The target is the X-Tfes XVIPCD domain-containing protein from Xanthomonadaceae.

Target sequence: MAVHPQPHDPLHQQAEDAIRRLEQGLGREYDDNSARLAASSAYLAKENGLSRIDHVVLSENTKSVRQGENVFVVEGALNDPAHKMAHMKTSDAIAQPVEQSLAQLQALGETRRQQQSQQQEQQREQSIAPQHRMV

Starting minibinder sequence: SKEARRKIRKIKREIKNNPEALLVLKEVVKGRNNYSIEQKERLLKNLRRALMLGGHAEEDAKIFADYVKRQQ

Predicted starting complex, target first:
Amino acid sequence: MAVHPQPHDPLHQQAEDAIRRLEQGLGREYDDNSARLAASSAYLAKENGLSRIDHVVLSENTKSVRQGENVFVVEGALNDPAHKMAHMKTSDAIAQPVEQSLAQLQALGETRRQQQSQQQEQQREQSIAPQHRMV
Amino acid sequence: SKEARRKIRKIKREIKNNPEALLVLKEVVKGRNNYSIEQKERLLKNLRRALMLGGHAEEDAKIFADYVKRQQ
């Protein structure tokens, strides 16, 4: 493996790029809520198994649903019926500080690795415990 | 339920004017036997997304996607 910078997840930069495009299309400035949305979107994507974020889009305004009530992260083309996607309420996405969302993104892999290690130790200890004859 | 059937009929009527949702629905129906379990679940999620992007409430989009899943 070549040595390369590992402190940031590429999903975070991809989310930032997609949200800049979203804000430009809406005529909005990229602000603190945009940054919170980007970090939350990166975590949402990783939690849901996306390898990259190609688009971030908001729900349309109707009598039933306010514009932008939900935010969607998309891997693949928007017009590909089999693209990967996930969604969350936009209010939830902007309620959390950037640093907290990025910490959750980083912790996702650590928790899985620790759980796998604990399961392997428990299995080995269970197979040893029943054989007290040699102790 | 009677309410769920009414919502399903409404979406069936309205989906004709939602090209993105109609494209996903067509792919769900056409490709059911050719896709992995993950791909099928993704298509059904994408059907809900296309309905929600077009302004359907999430509850109604779920009702319709569940209906489509049961028909396959």
């Amino acid at each position: 493996m070549a040595v390369h910078p590992q402190p940031h997840d590429p999903l975070h930069q991809q989310a930032e790029d997609a949200i800049r495009r979203l804000e430009q299309g809406l005529g909005r400035e990229y602000d603190d809520n945009s940054a919170r949305l980007a970090a939350s979107s990166a975590y949402l994507a990783k939690e849901n198994g996306l390898s990259r974020i190609d688009h971030v889009v908001l729900s349309e305004n109707t009598k039933s649903v306010r514009q932008g009530e939900n935010v969607f992260v998309v891997e693949g083309a928007l017009n590909d019926p089999a693209h990967k996607m996930a969604h969350m309420k936009t209010s939830d996405a902007i309620a959390q500080p950037v640093e907290q969302s990025l910490a959750q993104l980083q912790a996702l892999g650590e928790t899985r690795r620790q759980q796998q290690s604990q399961q392997q130790e428990q299995q080995r200890e269970q197979s040893i415990a029943p054989q007290h004859r040699m102790v | 339920s009677k309410e769920a059937r009414r919502k399903i009929r409404k979406i069936k009527r309205e989906i004709k004017n939602n090209p993105e949702a109609l494209l996903v629905l067509k792919e769900v129906v056409k490709g059911r036997n050719n896709y992995s379990i993950e791909q099928k679940e993704r298509l059904l999620k994408n059907l809900r997304r296309a309905l929600m992007l077009g302004g359907h409430a999430e509850e109604d989009a779920k009702i319709f996607a569940d209906y489509v899943k049961r028909q396959q």

Every structure and every effect on binding described here is a computational prediction, and none has been measured.

The first mutant, R42E/N46Y, alters two residues in helix 3 of the binder. The starting design cannot be placed reliably on the target, so neither Arg42 nor Asn46 has contacts to report. The R42E/N46Y variant shows poorer predicted binding than the start, which remains the current lead. Its placement is also uncertain, and the effect of reversing a charge cannot be separated from that of adding an aromatic ring.

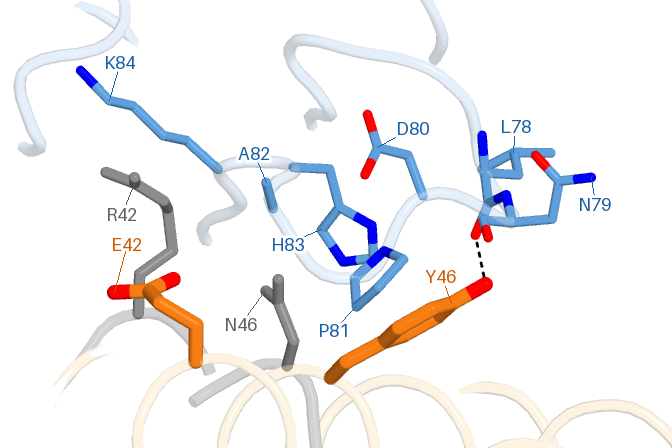
R42E/N46Y near target residues Leu78 to Lys84, with old side chains in gray, new ones in orange and target residues in blue. The close-ups each come from a single predicted structure, whose polar contacts are dashed; the text goes by what most predictions agree on, which may be fewer bonds.

L43G removes the side chain of the binder's Leu43, another helix 3 residue with no assignable partner. This variant's predicted binding underperforms that of the current lead. No dependable pose emerges to explain the result, although glycine generally destabilizes helices and offers almost no surface for packing.

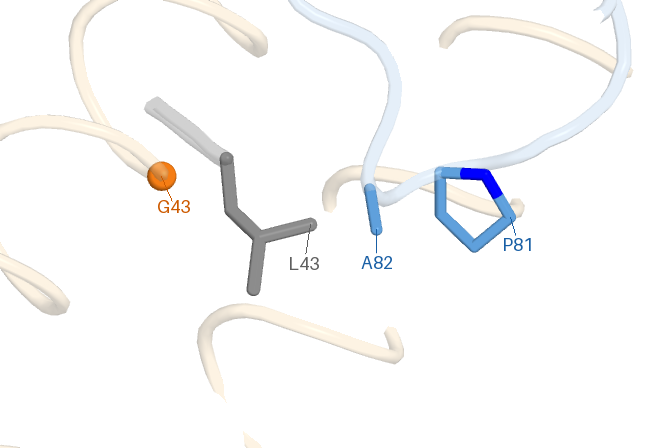
L43G, shown with target residues Pro81 and Ala82.

V24E puts a carboxylate in place of Val24 in binder helix 2, whose contacts are likewise undefined. Introduced into this binder, V24E is a predicted setback for binding. The complex stays unresolved, so a penalty for charge at a nonpolar site is only a conjecture.

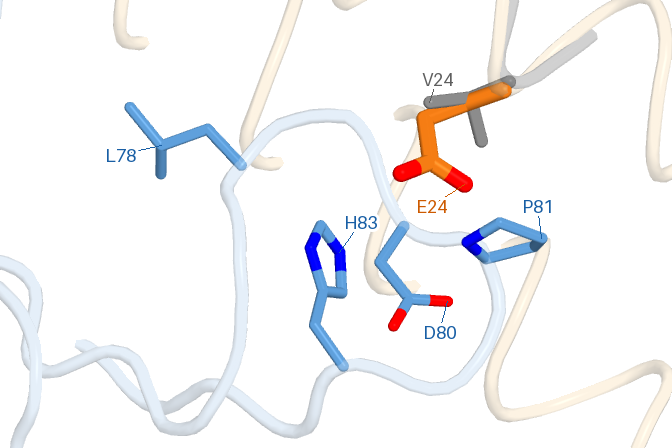
V24E, shown with target residues Leu78, Asp80, Pro81 and His83.

A57K replaces Ala57, a binder loop residue with no established contact, with a long, positively charged side chain. In the A57K variant, the bond with the target is predicted to be stronger than in the current lead. The binder now adopts a credible pose, with Lys57 resting against target Ser64. Lysine's greater reach may help to locate the loop on the target. This mutant becomes the current lead.

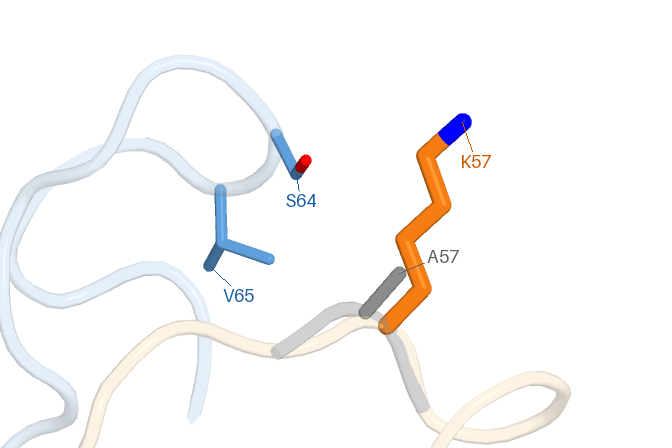
A57K, shown with target residues Ser64 and Val65.

L43G/K45R changes helix 3, where the binder's Leu43 now lies against target Pro81 and its Lys45 has no consistent partner. The variant shows poorer predicted binding, and it can no longer be positioned with confidence. Loss of the leucine's packing is a plausible cause, in keeping with the earlier L43G mutant, but a contribution from K45R cannot be excluded.

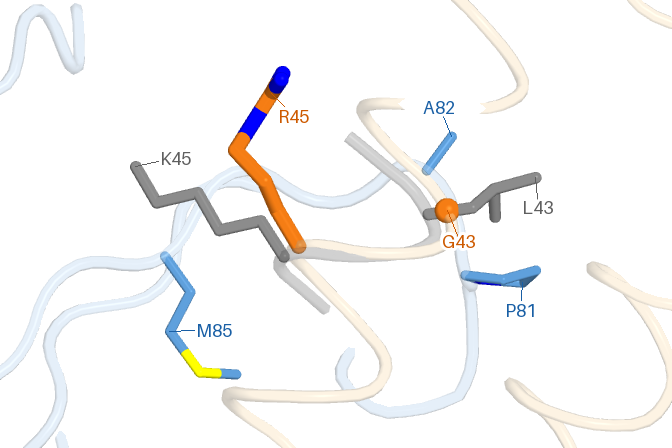
L43G/K45R, shown with target residues Pro81, Ala82 and Met85.

L23V shortens Leu23 of binder helix 2, which touches target Asn79 and Pro81. The variant's modelled binding roughly parallels that of the current lead, and the swap is not kept. Val23 retains the Pro81 contact but no longer reaches Asn79, suggesting that the latter contributes little.

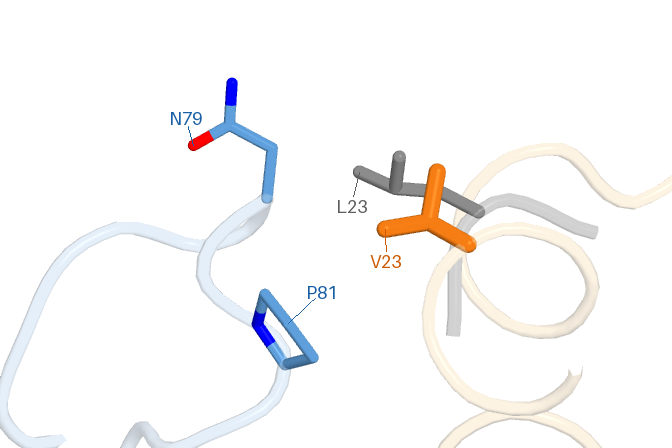
L23V, shown with target residues Asn79 and Pro81.

R49L exchanges Arg49 of binder helix 3, which lies against target Phe72 and Met85, for a shorter, uncharged residue. Introduced into this binder, R49L is a large improvement for predicted binding. Leu49 keeps both contacts and adds one with target His87. The phenylalanine and methionine present a nonpolar surface, which probably suits leucine better than a guanidinium group that is costly to remove from water. The current lead now carries R49L/K57 as its changed positions, that is, R49L/A57K.

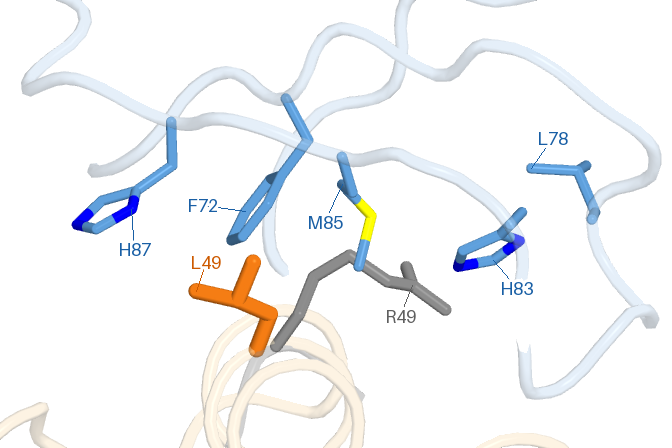
R49L, shown with target residues Phe72, Leu78, His83, Met85 and His87.

R42A truncates Arg42 in binder helix 3. The arginine contacts target Ala82 and Lys84, bringing its positive charge close to that of the lysine. In the R42A variant, the bond with the target is computed to be weaker than in the current lead. Ala42 makes no persistent contact, so the lost packing apparently outweighs any relief from charge repulsion.

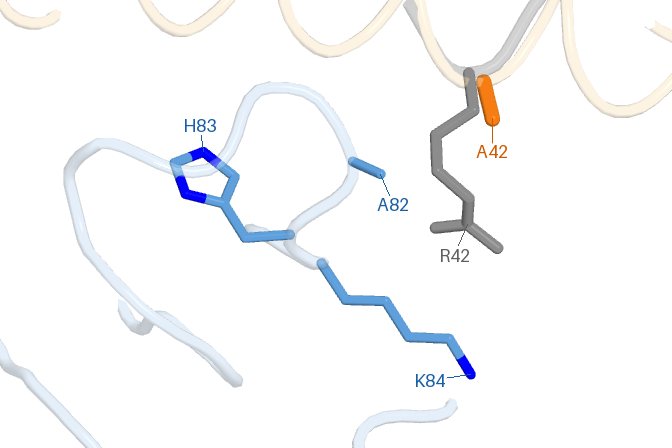
R42A, shown with target residues Ala82, His83 and Lys84.

R42Q replaces the same arginine, beside target Ala82 and Lys84, with a neutral polar residue of intermediate length. The R42Q variant shows poorer predicted binding. Gln42 only grazes target His83 and keeps neither of the original contacts, which suggests that arginine's reach is useful here.

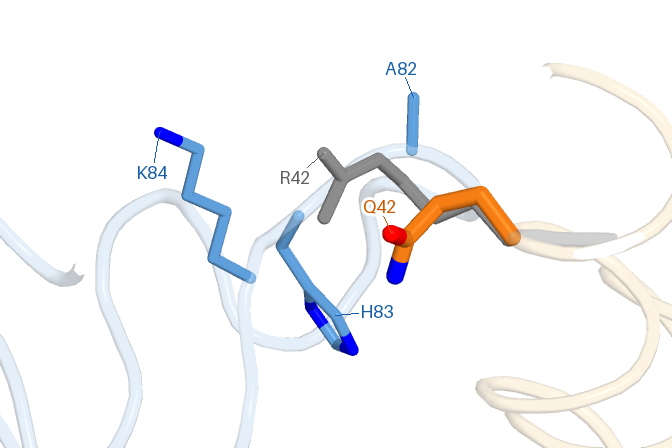
R42Q, shown with target residues Ala82, His83 and Lys84.

R42A/K57R pairs the truncation of binder Arg42, the partner of target Ala82 and Lys84, with a conservative swap at loop residue Lys57, which touches target Ser64. This variant is predicted to underperform the current lead in binding. Arg57 preserves the Ser64 contact, while Ala42 again lacks a stable partner. Since R42A is unfavorable alone, it probably accounts for the decline, and K57R does not make up for it.

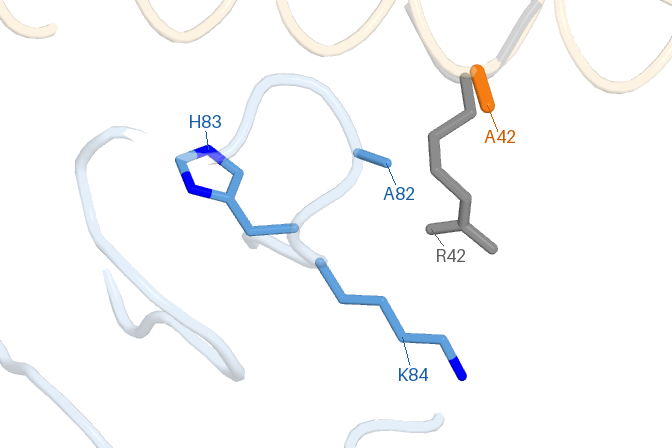
The R42A swap of R42A/K57R, shown with target residues Ala82, His83 and Lys84.

V24I adds one carbon to Val24 of binder helix 2, which sits against target Pro81. Introduced into this binder, V24I is a setback for computed binding. Ile24 touches the same proline, so the contacts do not explain the difference; there may simply be little room for a larger side chain.

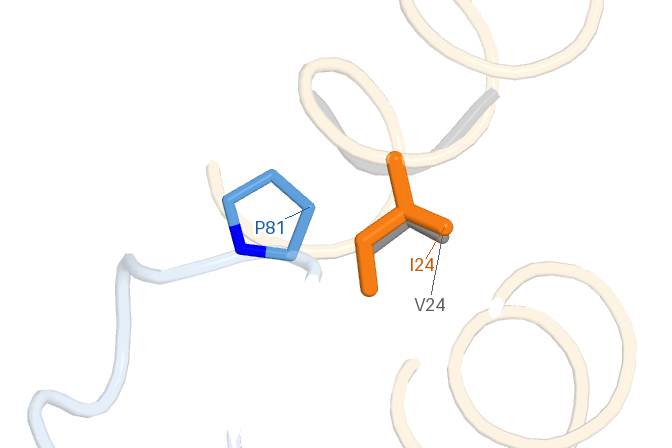
V24I, shown with target residue Pro81.

E20L/Q39M makes two polar binder positions hydrophobic. Glu20 in helix 2 only brushes target Leu78, and Gln39 in helix 3 has no lasting contact. In the E20L/Q39M variant, the bond with the target is expected to be stronger than in the current lead. Leu20 settles against target His83 and Met39 against target Ala82, while the binder's Arg42 gains a hydrogen bond to the Ala82 backbone. Broader nonpolar coverage of this target loop is a likely reason, although neither swap can be credited individually. Both join R49L and A57K in the current lead.

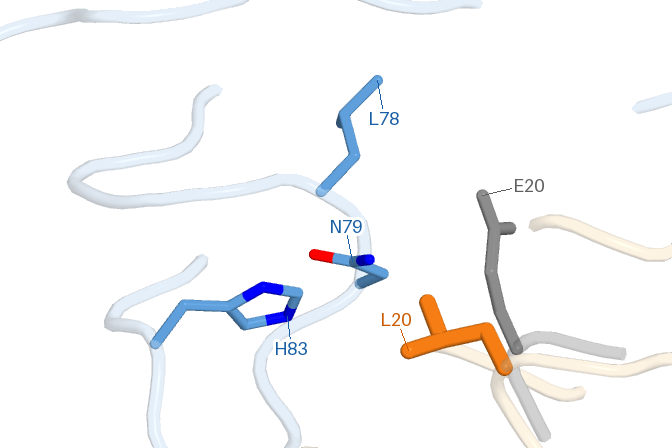
The E20L swap of E20L/Q39M, shown with target residues Leu78, Asn79 and His83.

L23F/K45L alters the binder's Leu23, which contacts target Asn79 and Pro81, and its Lys45, which in the current lead donates a hydrogen bond to the backbone of target Met85. The variant shows poorer modelled binding. Phe23 touches only Pro81, and Leu45, whose side chain cannot form hydrogen bonds, has no regular partner. Target Ala82 also loses its hydrogen bond from binder Arg42 and its packing with binder Leu43. The pair may disturb how helix 3 is seated, but the share of each swap is unknown.

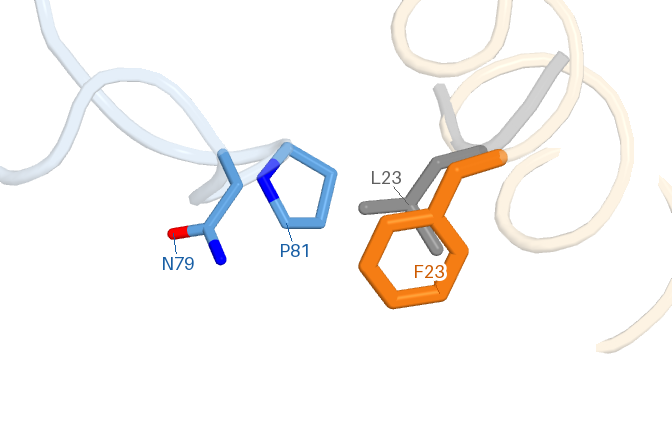
The L23F swap of L23F/K45L, shown with target residues Asn79 and Pro81.

N46Y, this time alone, replaces Asn46 of binder helix 3, which hydrogen-bonds to the backbone of target Pro81 and His83. The variant's predicted binding falls far below that of the current lead, and no reliable pose remains. A compact amide seems well matched to this close approach to the target backbone, where tyrosine is probably too bulky to fit or to make the same bonds.

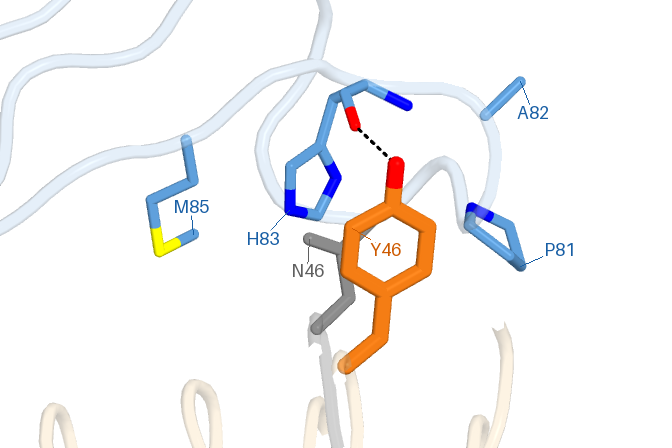
N46Y, shown with target residues Pro81, Ala82, His83 and Met85.

K57N puts a shorter, neutral residue in the binder loop where Lys57 meets target Ser64. Introduced into this binder, K57N is an essentially neutral change for predicted binding, and it is not carried forward. Asn57 makes only glancing contact with target Ser64 and Val65. In this background, neither the charge nor the full length of lysine appears necessary.

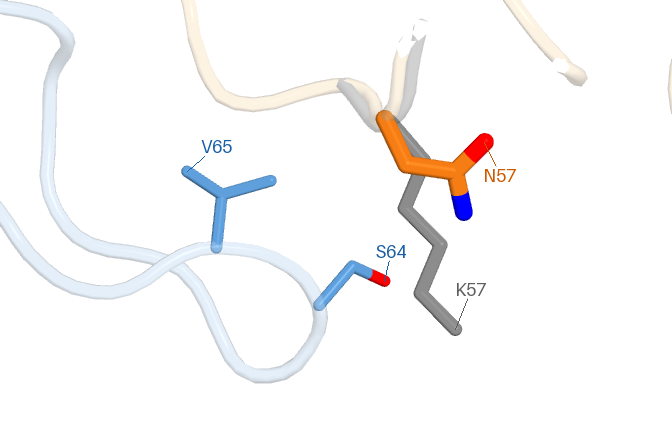
K57N, shown with target residues Ser64 and Val65.

L49E/M52V changes two residues about a turn apart in binder helix 3. Leu49 contacts target Phe72, Met85 and His87, and Met52 shares Phe72 and His87. In the L49E/M52V variant, the bond with the target is predicted to be about as strong as in the current lead, which is retained. Glu49 leaves Phe72, lies along target Met85, Ala86 and His87, and hydrogen-bonds to His87, while Val52 keeps the methionine's partners. Elsewhere, binder Glu58 gains packing and a hydrogen bond with His87, and binder Asn46 gains packing with target His83. These additions may offset the lost hydrophobic contact, though neither swap is examined alone.

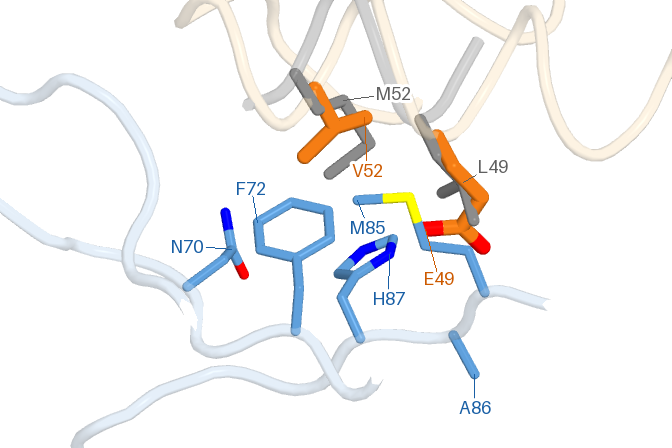
L49E/M52V, shown with target residues Asn70, Phe72, Met85, Ala86 and His87.

M52Y substitutes an aromatic ring for the binder's flexible Met52, which rests on target Phe72 and His87. The M52Y variant shows much poorer predicted binding. Tyr52 keeps both partners and adds packing and a hydrogen bond with target Asn70. However, binder Lys45 loses its hydrogen bond to the backbone of target Met85, and binder Leu49 loses contact with His87. The ring may wedge helix 3 away from the target's strands, so that a local gain comes at a greater cost nearby.

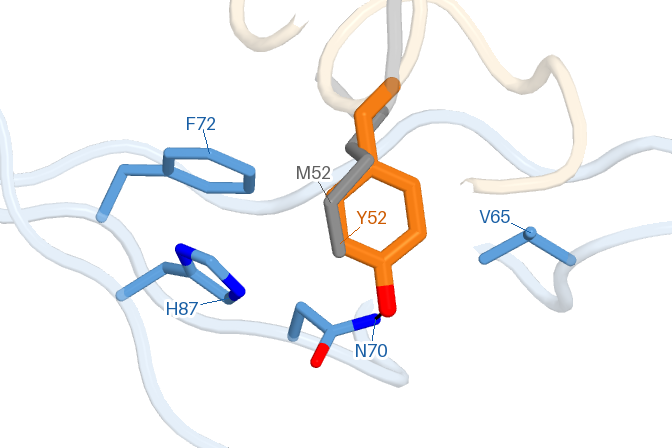
M52Y, shown with target residues Val65, Asn70, Phe72 and His87.

The best design of the series is therefore E20L/Q39M/R49L/A57K, which has a confidently modelled interface and far better predicted binding than the start.

Final sequence: SKEARRKIRKIKREIKNNPLALLVLKEVVKGRNNYSIEMKERLLKNLRLALMLGGHKEEDAKIFADYVKRQQ

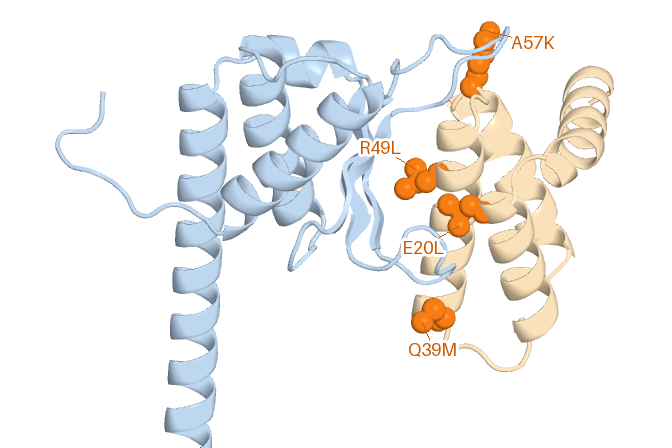
The whole final complex, with the target in pale blue, the binder in pale orange and the side chains of E20L/Q39M/R49L/A57K as orange spheres.

Taken together, the predictions favor a binder that covers two regions of this target with mostly nonpolar side chains of moderate size. One is the target loop from Asn79 to His83, where binder Leu23, Val24, Glu27 and Leu43 surround Pro81, Met39 meets Ala82, and Leu20 meets His83. The other is the strand surface formed by target Phe72, Met85 and His87, covered by binder Leu49 and Met52. Leucine is much preferred to arginine at position 49, although glutamate is tolerated alongside Val52. Binder Leu53 extends the packing to target Val57 and forms a backbone hydrogen bond with target Glu60. In the following binder loop, the Gly55 backbone bonds to target Thr62, and either lysine or asparagine serves at position 57.

Between these regions, the predictions favor polar helix 3 residues that hydrogen-bond to the target backbone: a long Arg42 to Ala82, Lys45 to Met85, and a compact Asn46 to Pro81 and His83. They disfavor shortening the binder's Arg42, placing glycine at position 43, and replacing Val24 with glutamate or isoleucine. Above all, they disfavor tyrosine at binder positions 46 and 52, where added bulk appears to disrupt the surrounding interface.